The target is reactive intermediate/imine deaminase, an enzyme of the Rid family, which hydrolyzes reactive enamines and imines. The site is a helical surface and the loop that follows it, and the binder is a nanobody.

Target sequence: MTKERISTKAAPQAIGPYSQAVRIGDLVFTSGQLPIHPDSALVVSGGIEAQTHQVMRNLIEVLKAAGTDLEHVVKCTVFLKNMDDFVVVNGIYGSYFPAGCILPARSAVQVAKLPRDVLVEIETISTY

Starting nanobody: EVQLVESGGGLVQAGGSLRLSCVASGITLSNNQMAWYRQPPGNERDWVATILGDQTAAADSVKGRFTVSRDNAKNTLYLQMNSLEPEDTATYYCWDGTENIWGQGTLVTVSS

Structure prediction before any mutation:
Amino acid sequence: MTKERISTKAAPQAIGPYSQAVRIGDLVFTSGQLPIHPDSALVVSGGIEAQTHQVMRNLIEVLKAAGTDLEHVVKCTVFLKNMDDFVVVNGIYGSYFPAGCILPARSAVQVAKLPRDVLVEIETISTY
Amino acid sequence: EVQLVESGGGLVQAGGSLRLSCVASGITLSNNQMAWYRQPPGNERDWVATILGDQTAAADSVKGRFTVSRDNAKNTLYLQMNSLEPEDTATYYCWDGTENIWGQGTLVTVSS
């Protein structure tokens, strides 16, 4: 199996030693998406609600570039600065999935710190 | 057949109140994560409020005005909407997050 690099300008650029996503075999692995606006390269204002929306939008763009979408996601990992934000994140996260689709398997964990001191980061594994 | 059925929508003046209900059949709501979403005319569906066990959260735009609650004996989710504004005009949907099941929605129109 050969790795394919996935890249798009519609999501935050990879500025370190990583790819936005990698496709291999039947699977796509995304990097953890941060709540950074792709045009400004800044963390969005507005707290956890706005940050979760931006993370989901960035995921959608990376998945689209990989030829897939949220319906094909089989696993999400949610990293939270504060587990007290879990209910808010769940409400927003859920709204992005198509009605009736099988929701992905998920882990959610509180971490000591996230890049750029953000409140939320999400990575996915999907089919295509 | 598993269903969620919303009711309680209608036309209301700004500043008024409505209570939406979502009755489940074919499933038990108990401690499931349940939520209310709304779709304003011509816009995307937005998260409104979530209940998970005994914890609740609401979107910043409705915090302090809208309250989600659940009556397990009636297998019903509620949304109490107070101090309604024209911007609250939308179709309101009930969602069971455990089964990923949506209701068909109830229209709320807030006139100025």

Numbering is sequential along each chain and follows no antibody scheme. All the structures and binding outcomes described here are computed, and none has been measured.

The target presents V87, V88, N90, G91, I92, G94 and S95 on one helix, E49 on another, and residues 97 to 103 in the loop. The nanobody's CDR2 gathers around V87, while its framework residues Y37 and W47 lie against the helix near G91. CDR1 reaches N90, and CDR3 meets G94 and the loop.

The first mutant, A57I + W95F + G97L + N100R, is predicted to be severely damaging. In the starting nanobody, A57 rests against target V87, W95 covers G94, G97 grazes L103, and N100 hydrogen-bonds to the backbone of C101. The mutant cannot be placed reliably on the target, so the responsible substitution is unknown.

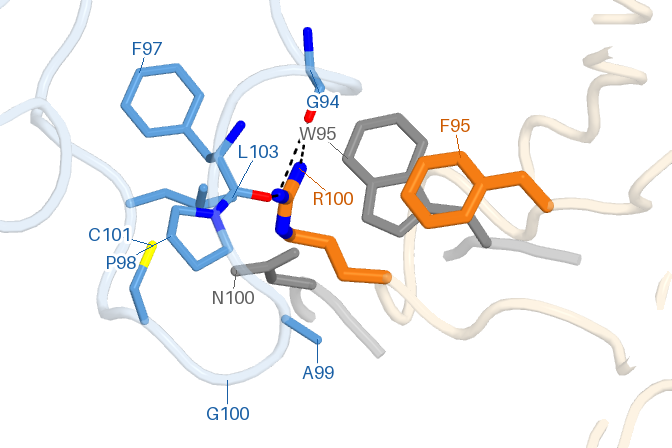
N100→R and W95→F near target G94 and loop residues F97 to L103, with old side chains in gray, new ones in orange and target residues in blue. In every panel, a dashed line is a polar contact in that particular model; the text goes by what most predictions agree on, which may be fewer bonds.

N31L + Q55M is predicted to be tolerated, with no real gain, and the starting design stays. Binder position 31 has no lasting contact as either residue. Methionine at 55 leans on target V87 just as glutamine did, suggesting that this contact does not need the amide.

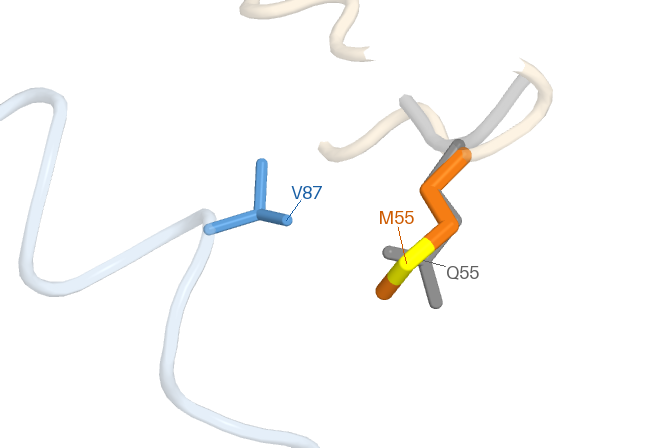
Q55→M beside target V87.

L29I + S30A + Q33E + Q55M also leaves predicted binding about level and is not kept. Binder positions 29 and 30 stay out of steady contact, and M55 again meets V87. E33 retains the hydrogen bond to target N90, which is chemically reasonable because glutamate, like glutamine, can accept one from an asparagine.

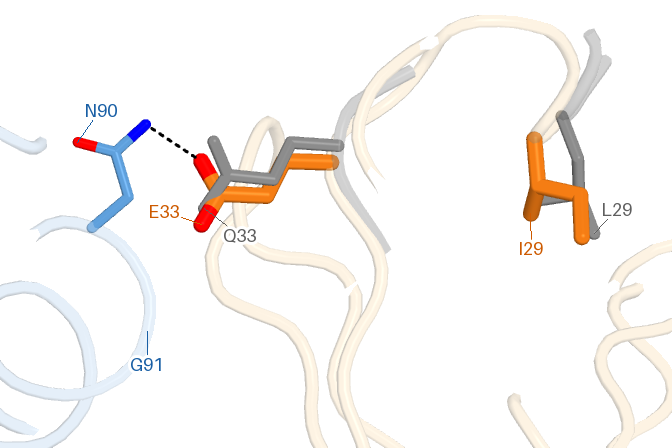
Q33→E and L29→I, with target N90 and G91.

L52I + Q55M + T56S + A58V outperforms the starting design in silico and becomes the best design so far. Binder L52 touched target F86 and V87, whereas I52 touches V87 and N90. M55 holds V87, S56 skims it as threonine did, and V58 comes just within reach of E49. Since Q55M brought no evident gain earlier, the benefit probably involves the other substitutions, perhaps a better fit of the branched isoleucine against the helix.

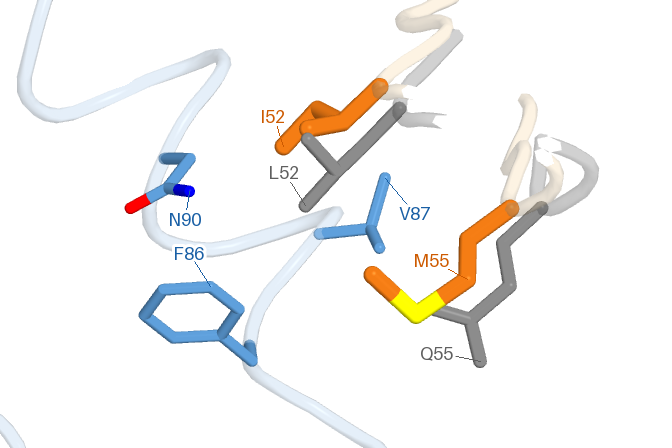
L52→I and Q55→M, with target F86, V87 and N90.

On that background, S30G + Q33E is predicted to be advantageous and is carried forward. The contacts do not explain why. Binder position 30 still has no steady partner, and E33 keeps a hydrogen bond to target N90 but gives up the one Q33 made to its backbone, while I52 loses touch with N90. Q33E was earlier part of a neutral mutant, so the gain may depend on G30 or on the altered CDR2.

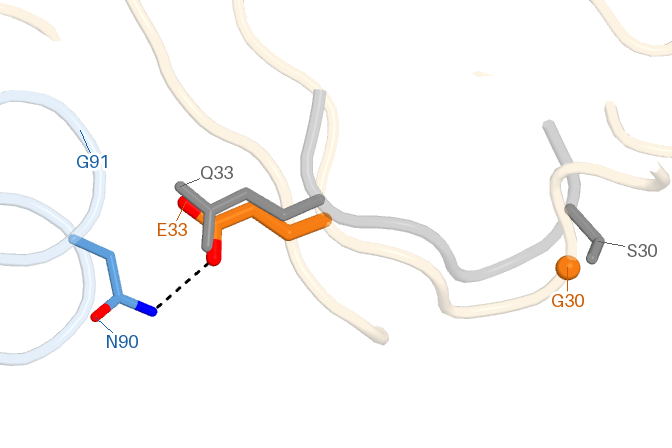
Q33→E and S30→G, with target N90 and G91.

W95Y + N100R is strongly disfavored by the calculation and is dropped. In the best design so far, binder W95 lies over target G94, and N100 hydrogen-bonds to the backbone of P98, G100 and C101 while touching A99 and L103. The mutant has no dependable docked structure. Tyrosine may cover the glycine less well, and arginine may be too long for a niche that suits a compact amide.

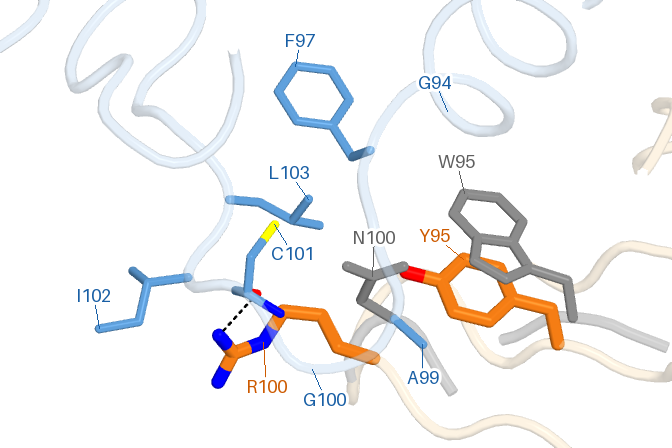
N100→R and W95→Y, with target G94, F97 and A99 to L103.

I52W + N100I is predicted to destabilize the complex greatly and is not kept. The model finds no convincing placement for it. Tryptophan brings a bulky ring to where binder I52 met target V87, and isoleucine at 100 has no side-chain group that can hydrogen-bond to the loop. Either could be responsible.

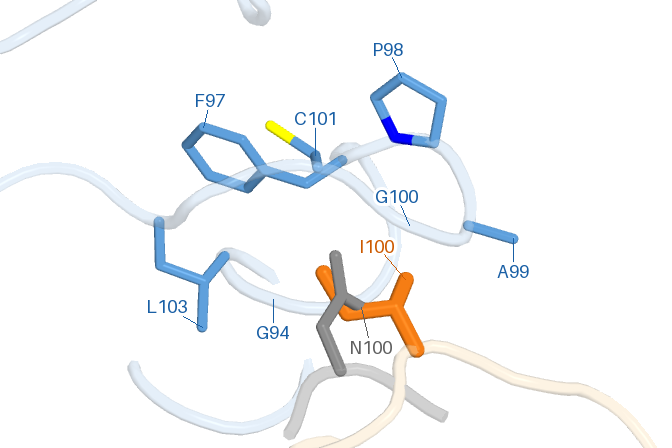
N100→I, with target G94 and F97 to L103.

I52E + N100G underperforms by a wide margin in silico and is set aside. Binder E52 exchanges the nonpolar contact with target V87 for a hydrogen bond to N90, and E33 loses its own bond to that residue. Glycine at binder position 100 only brushes the target's A99 and G100, with the loop hydrogen bonds gone. The new polar contact appears to be poor compensation for these losses.

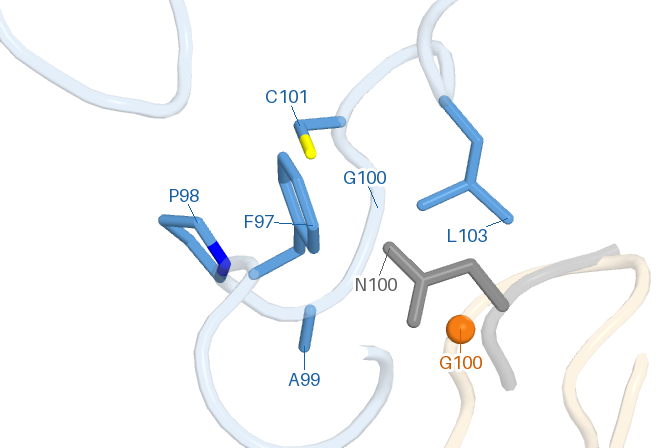
N100→G, with target F97 to L103.

I52K + A59V is predicted to be very harmful and is discarded. Binder K52 leaves target V87 and only grazes F86, while V59 remains as marginal to E49 as alanine was. W47 also loses contact with E49, and N100 loses its backbone bond to target G100. A flexible, charged side chain is plausibly a poor partner for the exposed valine.

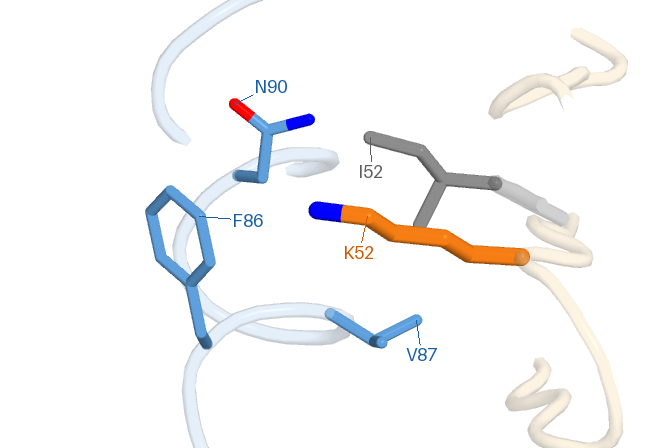
I52→K, with target F86, V87 and N90.

The calculation heavily disfavors T50N + G97V, which is not adopted. Binder N50 keeps threonine's contact with target V87 and adds a hydrogen bond to its backbone, while V97 is still only at the edge of L103. Y37 and W95 both gain contacts with S95, but N100 loses its backbone bond to target G100. The contacts alone do not account for so large a drop, though a valine replacing glycine could distort CDR3.

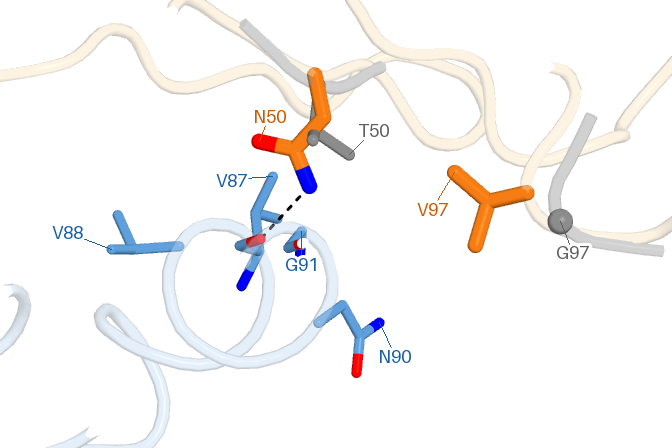
T50→N and G97→V, with target V87, V88, N90 and G91.

M55Y + G97I is predicted to be highly damaging and is also dropped. Binder Y55 lacks methionine's contact with target V87, and I97 loses even the glycine's faint touch on L103. Although W95 now reaches L103, I52 comes away from V87, E33 fits less closely against N90, and W47 leaves E49. Such scattered losses suggest that the whole nanobody sits differently.

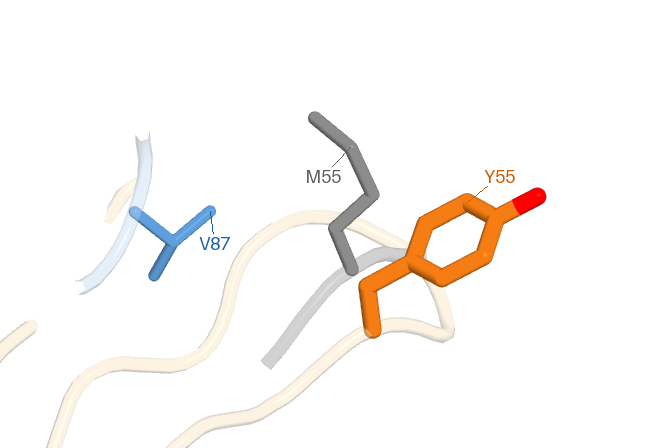
M55→Y beside target V87.

I52V + M55W falls far behind the best design so far in silico and is not kept. Both original binder residues lie against target V87, and the mutant has no trustworthy bound arrangement. Shortening one side chain while greatly enlarging the other may spoil their shared fit around the valine.

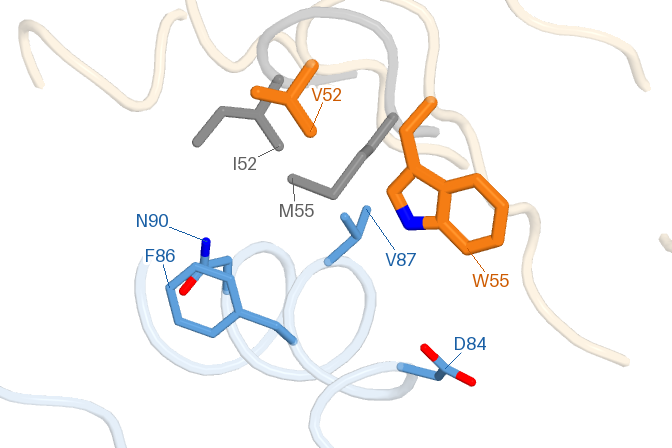
M55→W and I52→V, with target D84, F86, V87 and N90.

N32I + T98V is predicted to stabilize the complex and becomes the best design so far. Binder position 32 has no steady target contact before or after. V98, which has threonine's shape with a methyl in place of the hydroxyl, now lightly touches target L103. That seems too little to explain the gain, which might instead come from the conformations of the nanobody's own loops.

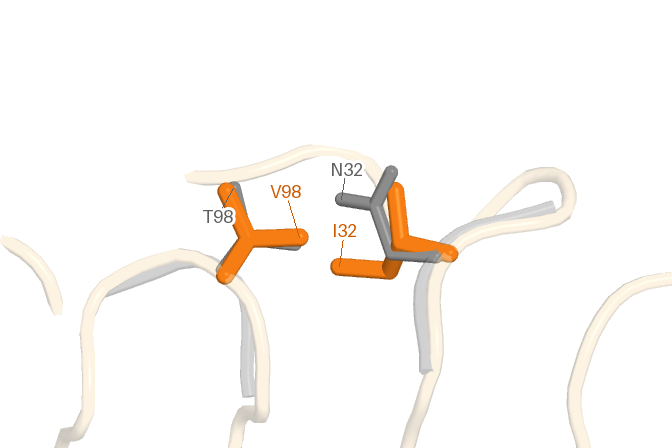
T98→V and N32→I, with no target residue close enough to be drawn.

T50S + I52G is predicted to be severely harmful and is not carried forward. Binder T50 and I52 both pressed against target V87, but S50 only skims V87 and G91, and G52 makes no steady contact. A57 loses V87 too, while M55 picks up D84. Removing these carbons probably dismantles much of the nonpolar cradle around the valine.

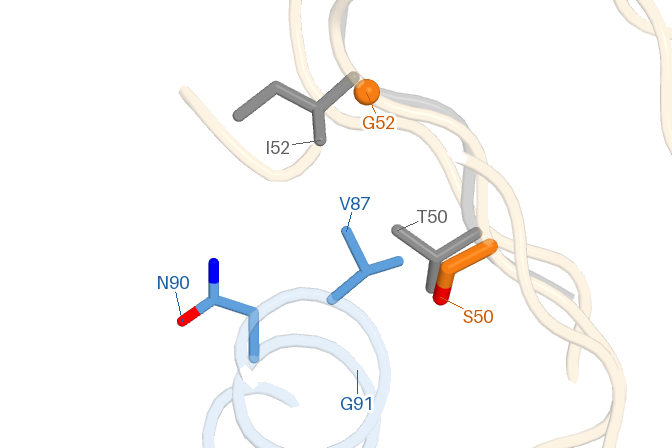
T50→S and I52→G, with target V87, N90 and G91.

M55W + A57F + V98L + N100F is predicted to destabilize the complex drastically and is discarded. It cannot be docked with any certainty. Large rings replace binder M55 and A57 beside target V87, leucine enlarges a peripheral contact with L103, and phenylalanine removes the amide that faced the loop backbone. Crowding and lost hydrogen bonds are both plausible causes.

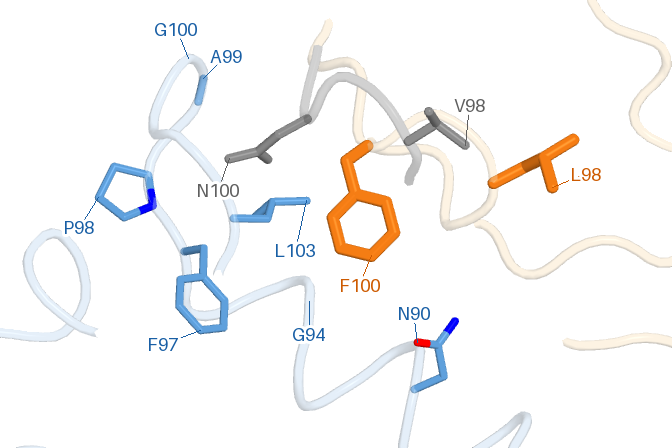
N100→F and V98→L, with target N90, G94, F97 to G100 and L103.

T50D + G97I is strongly disfavored by the calculation and is left behind. No reliable complex emerges. Aspartate puts a charge where binder T50 met the nonpolar target V87, and isoleucine adds bulk where G97 just reached L103. Every mutant that replaces this glycine has fared badly in the predictions, though always with other substitutions present.

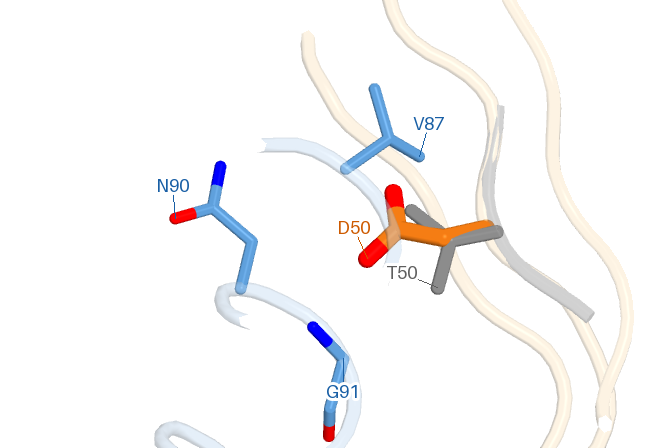
T50→D, with target V87, N90 and G91.

E33I + A59H markedly underperforms in silico and is not kept. Binder I33 still touches target N90 but cannot make glutamate's hydrogen bond. H59 turns a marginal contact with E49 into a close, hydrogen-bonded one, and W102 gains S95, while D60 loses its close fit against E49. The lost bond to N90 may outweigh these gains, although the histidine could itself be disruptive.

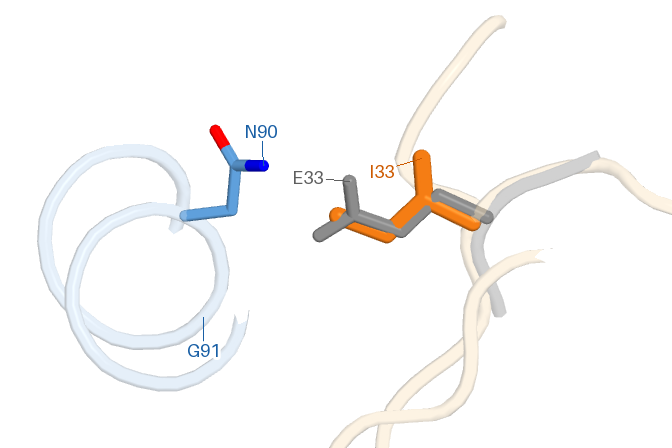
E33→I, with target N90 and G91.

The best design overall is the one reached with N32I + T98V, which also carries S30G, Q33E, L52I, Q55M, T56S and A58V. It is predicted to bind far better than the starting nanobody, and its interface is modelled with confidence.

Final nanobody: EVQLVESGGGLVQAGGSLRLSCVASGITLGNIEMAWYRQPPGNERDWVATIIGDMSAVADSVKGRFTVSRDNAKNTLYLQMNSLEPEDTATYYCWDGVENIWGQGTLVTVSS

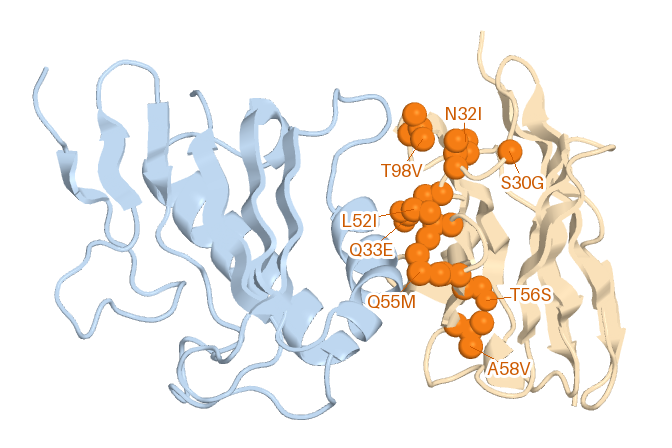
The final complex, with the target in pale blue, the binder in pale orange and side chains that differ from the start as orange spheres.

The predictions favor a binder that surrounds target V87 with uncharged side chains of modest size, here T50, I52, M55 and A57. They favor a hydrogen-bonding partner for target N90 at binder position 33, either glutamate or glutamine, and the compact amide of N100 against the backbone of the P98 to C101 loop. Binder aromatics cover the rest: W47 over V88, G91, I92 and E49, Y37 over G91 and S95, W95 over G94, and W102 against A99. Of these, only W95 was varied.

Because substitutions always came in groups, the cautions are inferences. The calculation disfavors mutants that put charges or large rings beside V87, shrink the side chains around it, replace binder W95 or N100, or add bulk at binder G97. It favors keeping the existing contacts and making conservative or peripheral substitutions around them, since a new hydrogen bond did not rescue any mutant that lost established ones.